Client: Which surface of the target does this antibody Fv cover?

Consultant: In the model it lies across several strands and a connecting loop of Coenzyme PQQ synthesis D, from Eubacteriales. Structures and binding changes alike are computed rather than measured, with each variant judged by its predicted interface.

Client: Here are the sequences, numbered sequentially along each chain.

Target: MKSVPTKNRDIIWQFLKGEAVLLNPIDGSYFGLNSVGSSFWEKVDGKKTIEEILDLLLQEYMVERDVLVRDIEEFVHSMEDKGLISLK

Starting design: VH: QVQLVQSGAEVKKPGASVKVSCKASGYTFTFYLDHWVRQAPGQGLEWMGTILYDGSYINYAQKFQGRVSMTRDTSTSTVYMELSSLRYEDTAVYYCARIGRDFQAGEIGKFPRTVQYWGQGTLVTVSS VL: QSVLTQPASVSGSPGQSITISCTGTSSDVVNFDYVSWYQQHPGKAPKLMIYEVSKRPSGVSSRFSGSKSGNTASLTISGLQAEDEADYYCFSSGRYLRLVFGGGTKLTVL

Folding the sequences together gives this model.
């Protein structure tokens, strides 16, 4: 939660129909994000901590903090494992 | 399905430039790459470069770096390849090719590795 | 030049079977789970014959089959016919979304 996510510079992303599609050109993998994941991706700037991004998401979505924390932690772990972000 | 229709044959002098167009019609994927591939007489297929559907990603083969430019016009569904400083060995048939996939929210997968659509080819002859 | 090596030519008689090989010289450039094969007659665009190693598109004769073992993909054409005389290319995508073609094999039907 105190880590600062950074987008991997090799990742190509675009918004299609309001949702993000991420493509890793190195191995050809792609990853379509839902609305919440897309909003998270937009907030990743290499400066905000995961907790700061979470606080912004709680302003946008009517969801319990504990639920969002669990979902975001799982999402961040998945993104890092796929090489889409790095954590500092 | 998608049809890729290319501009007509051209005859050019050494040192000139050529710009080949490739217009897509019919349904196509929401996320796709367009490639340019050429074939000199009696030779194999040679990849020249790749452009993402919105132009935000471009990768040129090293051999053509500095001489090739790929652009697109989304309003006309047209992709362009321009090759400058033409030489006799640039005489070839130039093909556009497309690889793509429709995606859904939350989907994870691999981008297709098979060219699904080819243009009919454009002969460019470099002759003095 | 090409990281996928094919024989320059093969030949066979009508009714026979032939196999065209496609061997990778570096495993980090191509993914052999996604090898495709294209047939090309003179003056025509390439036509997809096999994709993802062994799958045939609709409309492609069952005489065409594909397989792989290690870093070698194979296209087999059974019951050779005169119209099978063409150039054949193996293909895969490489890293950074590049297209990687074999050098091509000219098939002659005698």

How do they fit together?

Consultant: VH CDR-H3 runs alongside a target strand, making backbone hydrogen bonds with target G28, Y30 and G32. The other VH loops reach target I12, Q14, V21, L23 and P25, while VL CDR-L3 meets the target loop at P25 and I26. Each variant is built on and compared with the best design so far, which I call the template.

Client: What happens with G to Q at position 106 of VH?

Consultant: Predicted binding is unchanged. This CDR-H3 glycine only grazes target G32, L33 and N34, whereas glutamine rests against N34. There seems to be room for a side chain, but the contact brings no clear benefit, so the template stays.

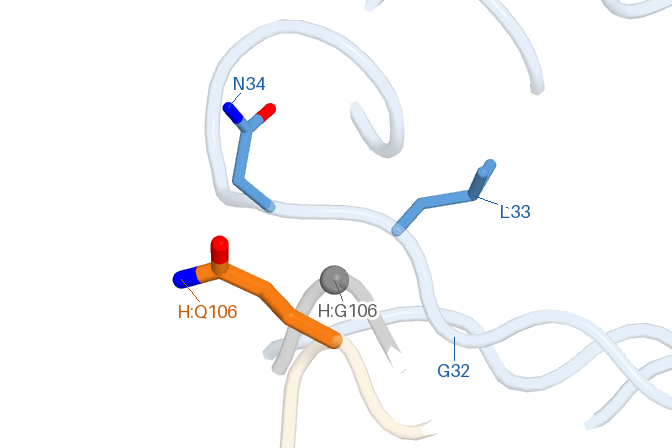
VH G to Q at position 106, with the old residue in gray, the new side chain in orange, and target G32, L33 and N34 in blue. The close-ups each come from a single predicted structure, whose polar contacts are dashed; the discussion ignores those that don't recur across predictions.

Client: And F to G at position 103 of VH?

Consultant: That swap is predicted to be damaging. The CDR-H3 phenylalanine lies against target L16, V21 and Y30, and with glycine the binder has no reliable placement. Removing the ring probably leaves that hydrophobic patch uncovered.

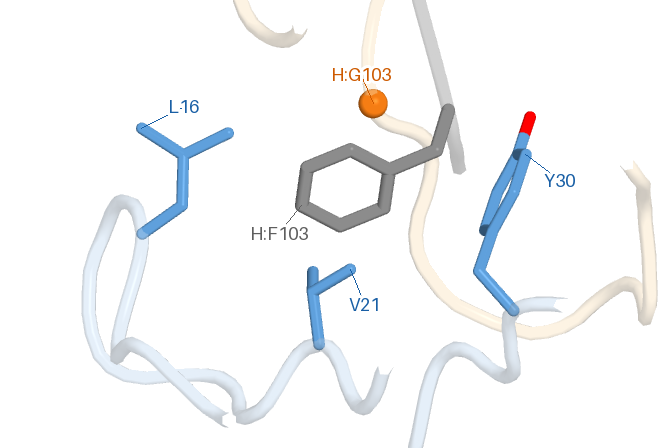
VH F to G at position 103, with target L16, V21 and Y30.

Client: How about R to I at position 113 of VH?

Consultant: It is predicted to be harmless. The CDR-H3 arginine donates a hydrogen bond to the backbone of target D27, while isoleucine finds no lasting contact. Elsewhere, VH F31 picks up target Q14. The arginine's bond appears dispensable, but without a gain the swap is not kept.

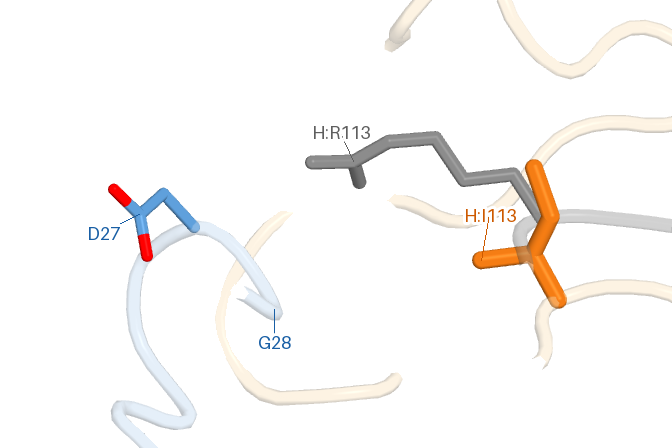
VH R to I at position 113, near target D27 and G28.

Client: What if VH takes both T to R at position 30 and I to V at position 108?

Consultant: The pair ranks about level with the template, which stays. In CDR-H1, arginine leans on target L16, which threonine only brushes. In CDR-H3, the shorter valine keeps isoleucine's contact with target F31 but loses target K82. Both effects may be small, or they may cancel.

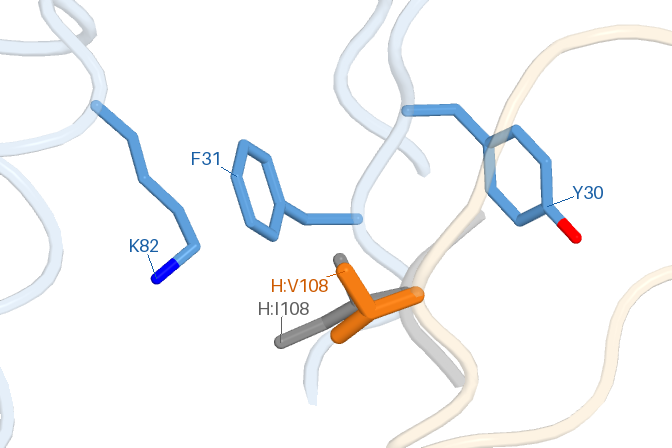
VH I to V at position 108, with target Y30, F31 and K82.

Client: What about E to S at position 107 with G to S at position 109, both in VH?

Consultant: Predicted binding is reduced. VH E107 lies against target Y30, hydrogen bonds to it, and pairs its backbone with target G32. VH G109 pairs with the backbone of target Y30. The variant cannot be positioned with confidence. The strand pairing may be disturbed, though either swap could be responsible.

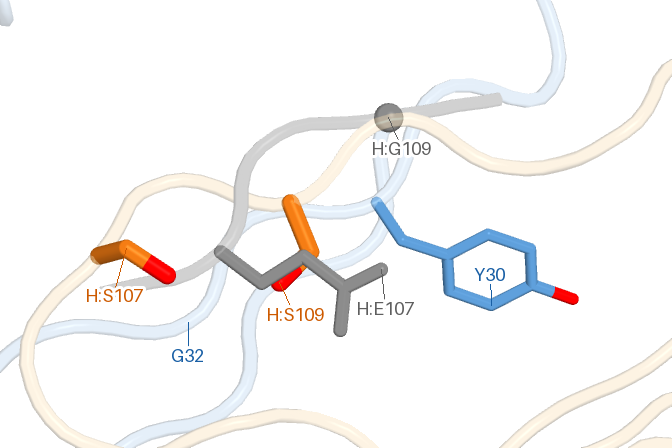
VH E to S at position 107 and G to S at position 109, with target Y30 and G32.

Client: How does T to F at position 30 of VH fare alongside R to M at position 95 of VL?

Consultant: That variant ranks lower. Both original residues are peripheral: VH T30 skims target L16, and VL R95, in CDR-L3, skims target P25 and I26. No dependable arrangement emerges for the variant, and such light contacts do not explain the loss.

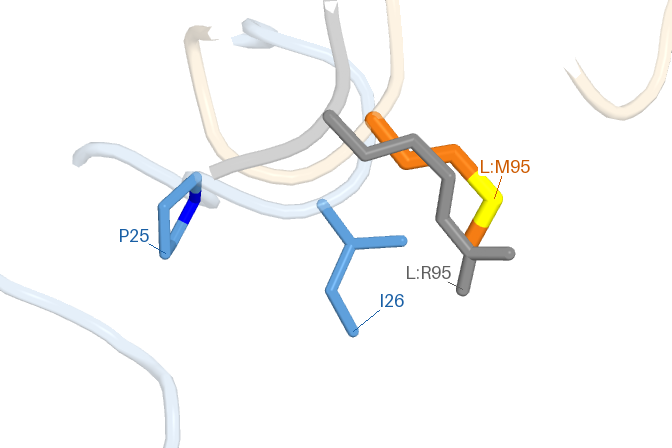
VL R to M at position 95, beside target P25 and I26.

Client: And in VH, D to Y at position 54 with G to W at position 109?

Consultant: Together they are expected to reduce affinity. In the template, VH D54 in CDR-H2 hydrogen bonds to target Q14, and VH G109 holds the backbone of target Y30. Where the new rings would sit is uncertain. Tryptophan may crowd the paired backbones, but losing the aspartate could also matter.

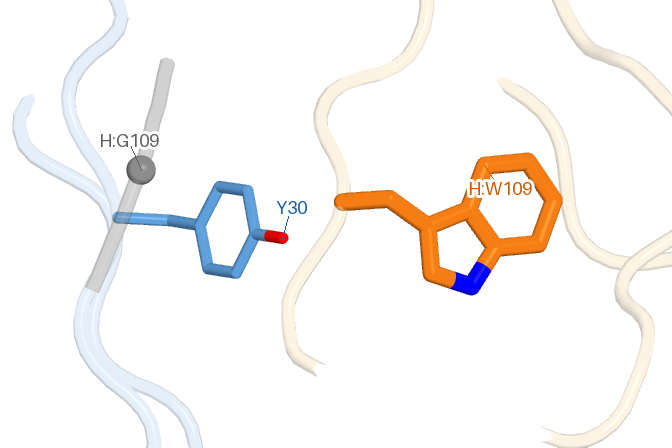
VH G to W at position 109, laid onto the template's pose, with target Y30.

Client: What comes of G to Y at position 109 and K to G at position 110 in VH?

Consultant: The combination is predicted to be harmful. It replaces the glycine paired with target Y30 and removes the lysine side chain resting on target S29, leaving the binding arrangement unresolved. Added bulk at one position or added flexibility at the next could unsettle this stretch of CDR-H3.

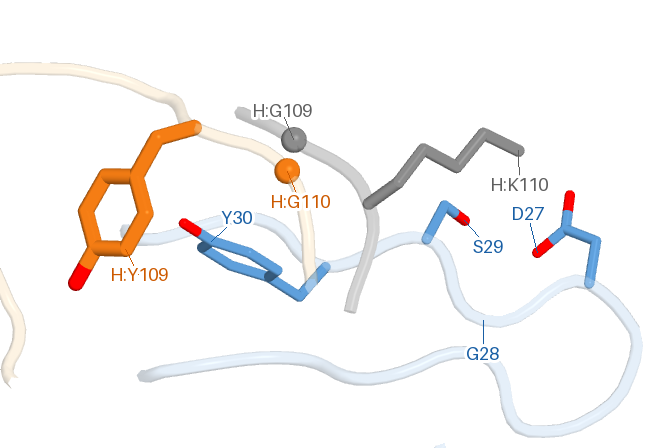
VH G to Y at position 109 and K to G at position 110, laid onto the template's pose, with target D27, G28, S29 and Y30.

Client: Suppose VH has E to R at position 107 and R to E at position 113.

Consultant: The two charge reversals are predicted to be tolerated, with no gain to carry forward. VH R107 loses glutamate's contacts with target Y30 but keeps the backbone bond to target G32. VH E113 gives up the bond to target D27. This suggests that backbone pairing matters more than charge at VH position 107.

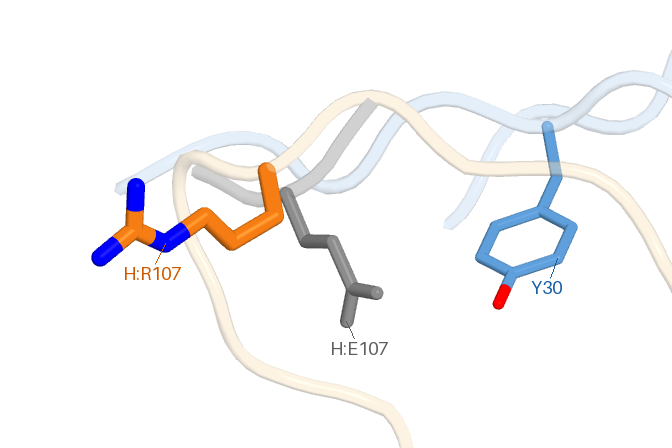
VH E to R at position 107, beside target Y30.

Client: What does R to F at position 101 of VH do?

Consultant: It leaves predicted binding about the same. This CDR-H3 arginine both hydrogen bonds to target Y30 and lies against it. Phenylalanine keeps only the packing, and VH Y53 loses touch with target Q14. The hydrogen bond seems optional when a ring takes its place, though the template retains arginine.

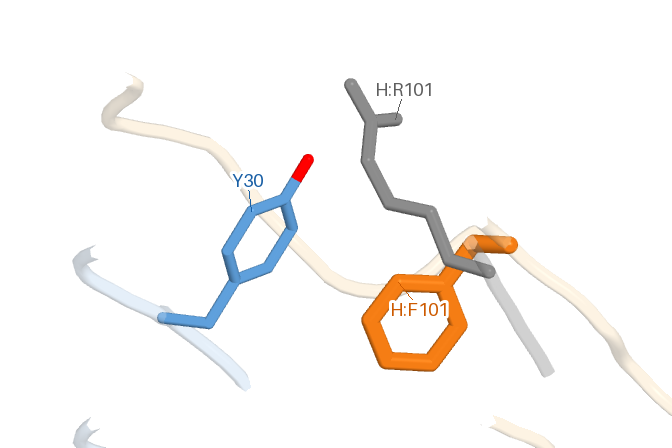
VH R to F at position 101, with target Y30.

Client: And R to Y at position 95 of VL?

Consultant: The ranking hardly moves, so the template stands. Tyrosine settles against target I26, where arginine has only a glancing contact with target P25 and I26. Extra packing at this edge apparently adds little.

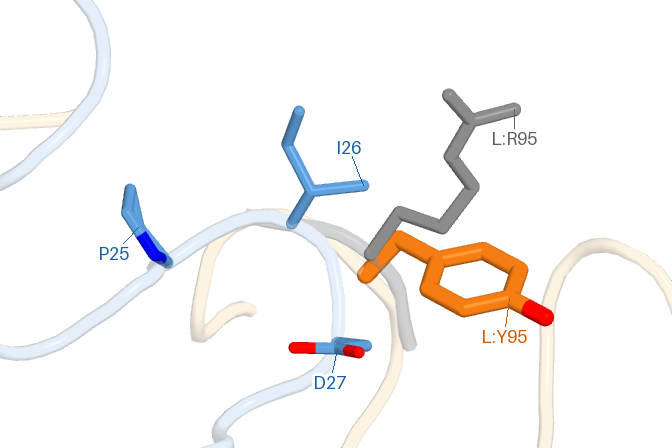
VL R to Y at position 95, with target P25, I26 and D27.

Client: How about Y to L at position 57 plus G to L at position 106 in VH?

Consultant: Predicted binding is reduced. VH Y57 in CDR-H2 covers target I12 and P25, while VH G106 lightly meets target G32 through N34. The leucines cannot be placed reliably. Since glutamine is tolerated at VH position 106, losing the tyrosine is a plausible cause, but branched, nonpolar leucine might fit where the glycine was less well than glutamine does.

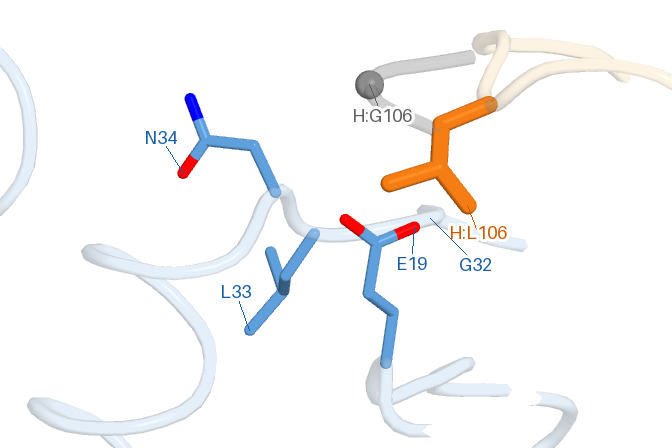
VH G to L at position 106, laid onto the template's pose, with target E19, G32, L33 and N34.

Client: What about E to D at position 107 of VH with R to L at position 95 of VL?

Consultant: These are predicted to be harmless, and the template is unchanged. The shorter aspartate loses the contacts with target Y30 while preserving the backbone bond to target G32, again pointing to the main chain. VL L95 makes fuller contact with target I26 than arginine does, to no evident advantage.

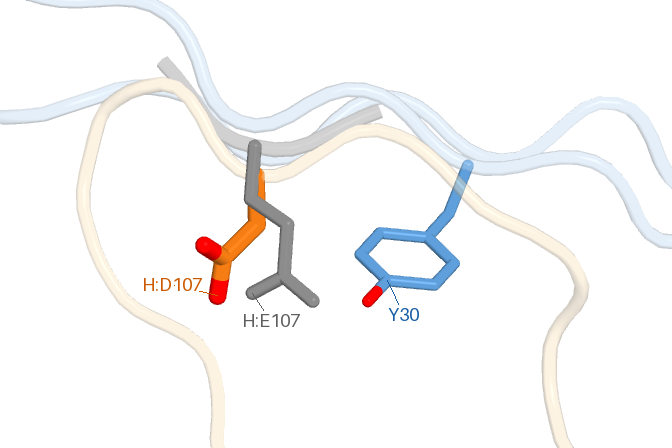
VH E to D at position 107, near target Y30.

Client: And A to P at position 105 of VH?

Consultant: Predicted binding is improved, and this variant becomes the template. Alanine scarcely reaches target E19, whereas proline sits against it. Proline also restricts the backbone, so it may hold CDR-H3 in a shape suited to the neighboring strand pairing. The swap stands alone and earns the credit, although the mechanism is an inference.

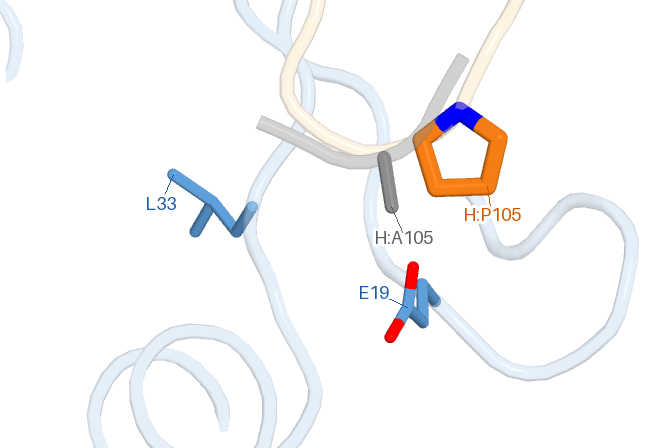
VH A to P at position 105, with target E19 and L33.

Client: With that proline in place, what does F to Y at position 111 of VH do?

Consultant: It ranks lower. Either CDR-H3 residue contacts target L23 and pairs its backbone with target G28. Elsewhere, VH K110 gains a salt bridge to target D27 but loses target G28, VH L52 loses target L23, and VH F103 loses target G32. The added hydroxyl may sit poorly by the nonpolar leucine and shift the surrounding packing.

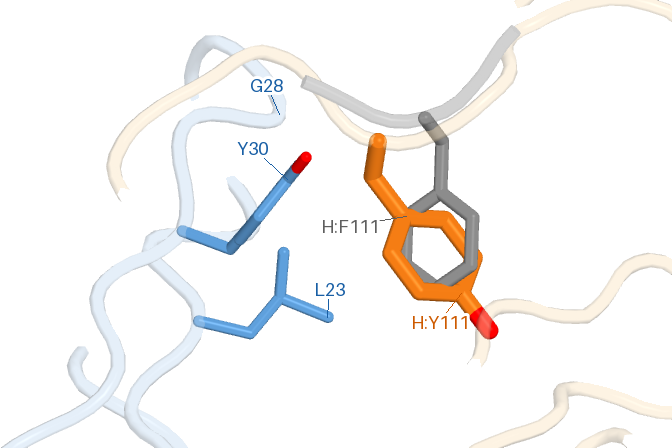
VH F to Y at position 111, with target L23, G28 and Y30.

Client: What about E to F at position 107 and R to M at position 113 in VH?

Consultant: They are expected to reduce affinity sharply. In this template, VH E107 still engages target Y30 and G32, while VH R113 only grazes target D27. The variant has no trustworthy docking arrangement. Other replacements at VH position 113 are tolerated, so suspicion falls on the bulky, nonpolar ring at 107, though its effect is not isolated.

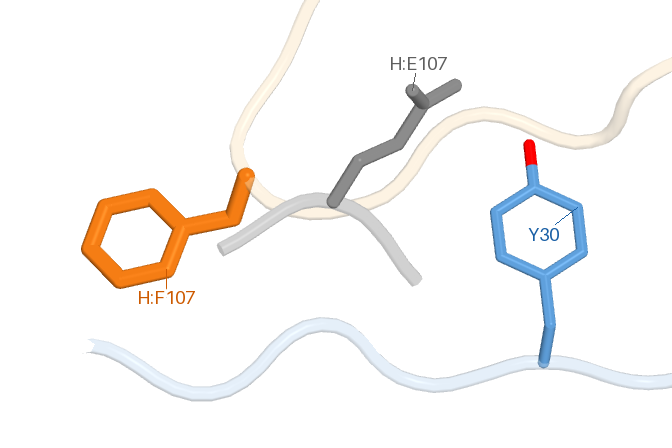
VH E to F at position 107, laid onto the template's pose, beside target Y30.

Client: And E to F at position 107 of VH together with G to Y at position 109?

Consultant: That pairing is predicted to be damaging. The original residues make backbone bonds with target G32 and Y30 respectively, and with the two aromatics the binder's position becomes uncertain. Large rings may obstruct the close approach that strand pairing needs.

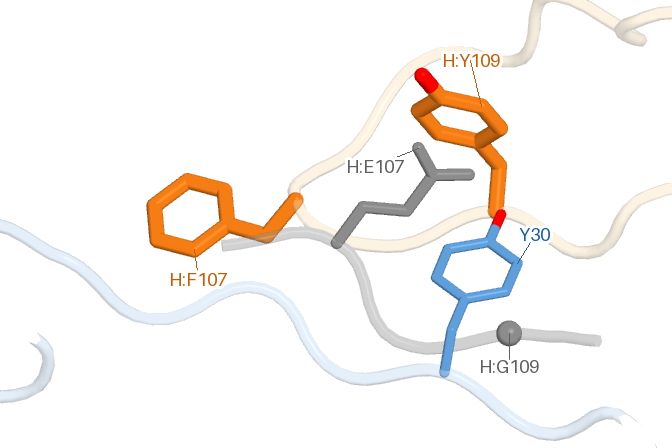
VH E to F at position 107 and G to Y at position 109, laid onto the template's pose, with target Y30.

Client: How does I to S at position 108 fare with R to N at position 113, both in VH?

Consultant: The pair is expected to enhance affinity greatly, and both swaps enter the template. Isoleucine rests on target F31, whereas serine hydrogen bonds to the backbone of target G32, plausibly reinforcing the strand pairing. Asparagine drops arginine's faint contact with target D27 and makes no stable one of its own.

Other loops adjust too. VH T30 gains hydrogen bonds to target Q14, VH F31 trades target L16 and V21 for I12, and VH L52 leaves target L23. The serine's bond is an appealing explanation, but neither swap can be credited alone.

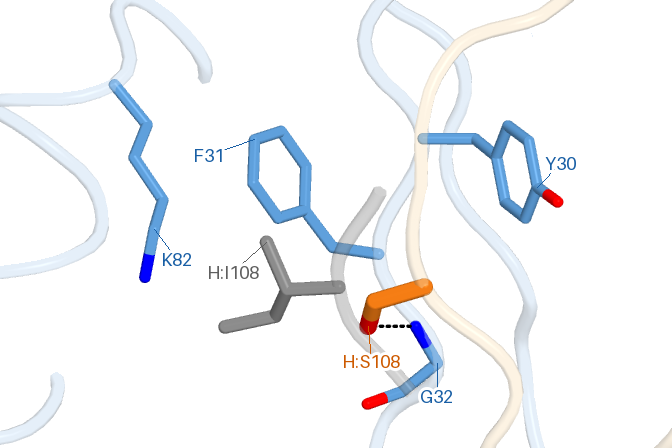
VH I to S at position 108, with target Y30, F31, G32 and K82.

Client: Which design is best overall?

Consultant: The one carrying three VH swaps: A to P at position 105, I to S at position 108 and R to N at position 113. It ranks far higher than the start, and its interface is predicted with moderate confidence.

Final design: VH: QVQLVQSGAEVKKPGASVKVSCKASGYTFTFYLDHWVRQAPGQGLEWMGTILYDGSYINYAQKFQGRVSMTRDTSTSTVYMELSSLRYEDTAVYYCARIGRDFQPGESGKFPNTVQYWGQGTLVTVSS VL: QSVLTQPASVSGSPGQSITISCTGTSSDVVNFDYVSWYQQHPGKAPKLMIYEVSKRPSGVSSRFSGSKSGNTASLTISGLQAEDEADYYCFSSGRYLRLVFGGGTKLTVL

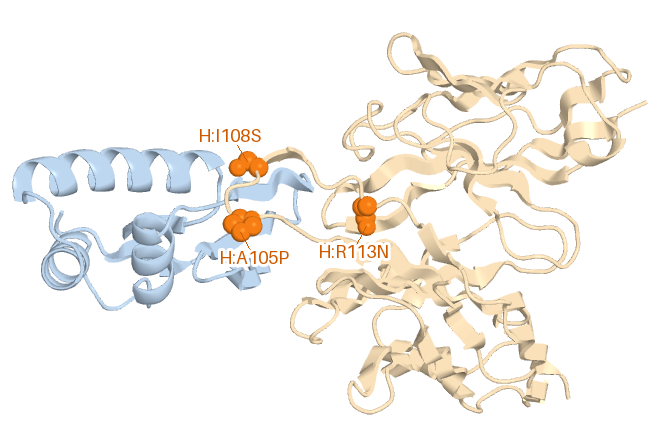
The whole final complex, with the target in pale blue, the binder in pale orange, and side chains that differ from the start as orange spheres.

Client: So what does this target want from a binder?

Consultant: The predictions favor backbone pairing flanked by hydrophobic cover. VH E107, G109 and F111 pair with target G32, Y30 and G28, while VL Y96 and L97 hold the target loop at P25 and I26. Phenylalanine is favored at VH 103, over target V21 and Y30, and is preferred to tyrosine at VH 111. Proline is favored at VH 105, as is small, polar serine at VH 108 together with asparagine at 113. VH Y57, over target I12 and P25, is probably worth keeping.

VH 107 appears to accept either charge while its backbone bond survives, but both variants with phenylalanine there rank lower. Glycine looks safest at VH 109, since every replacement ranks lower, although each comes with a second swap. Extra packing at VH 106 or VL 95 offers no predicted gain. Above all, the predictions argue against stripping the ring from VH 103 or crowding the paired strand with large aromatics.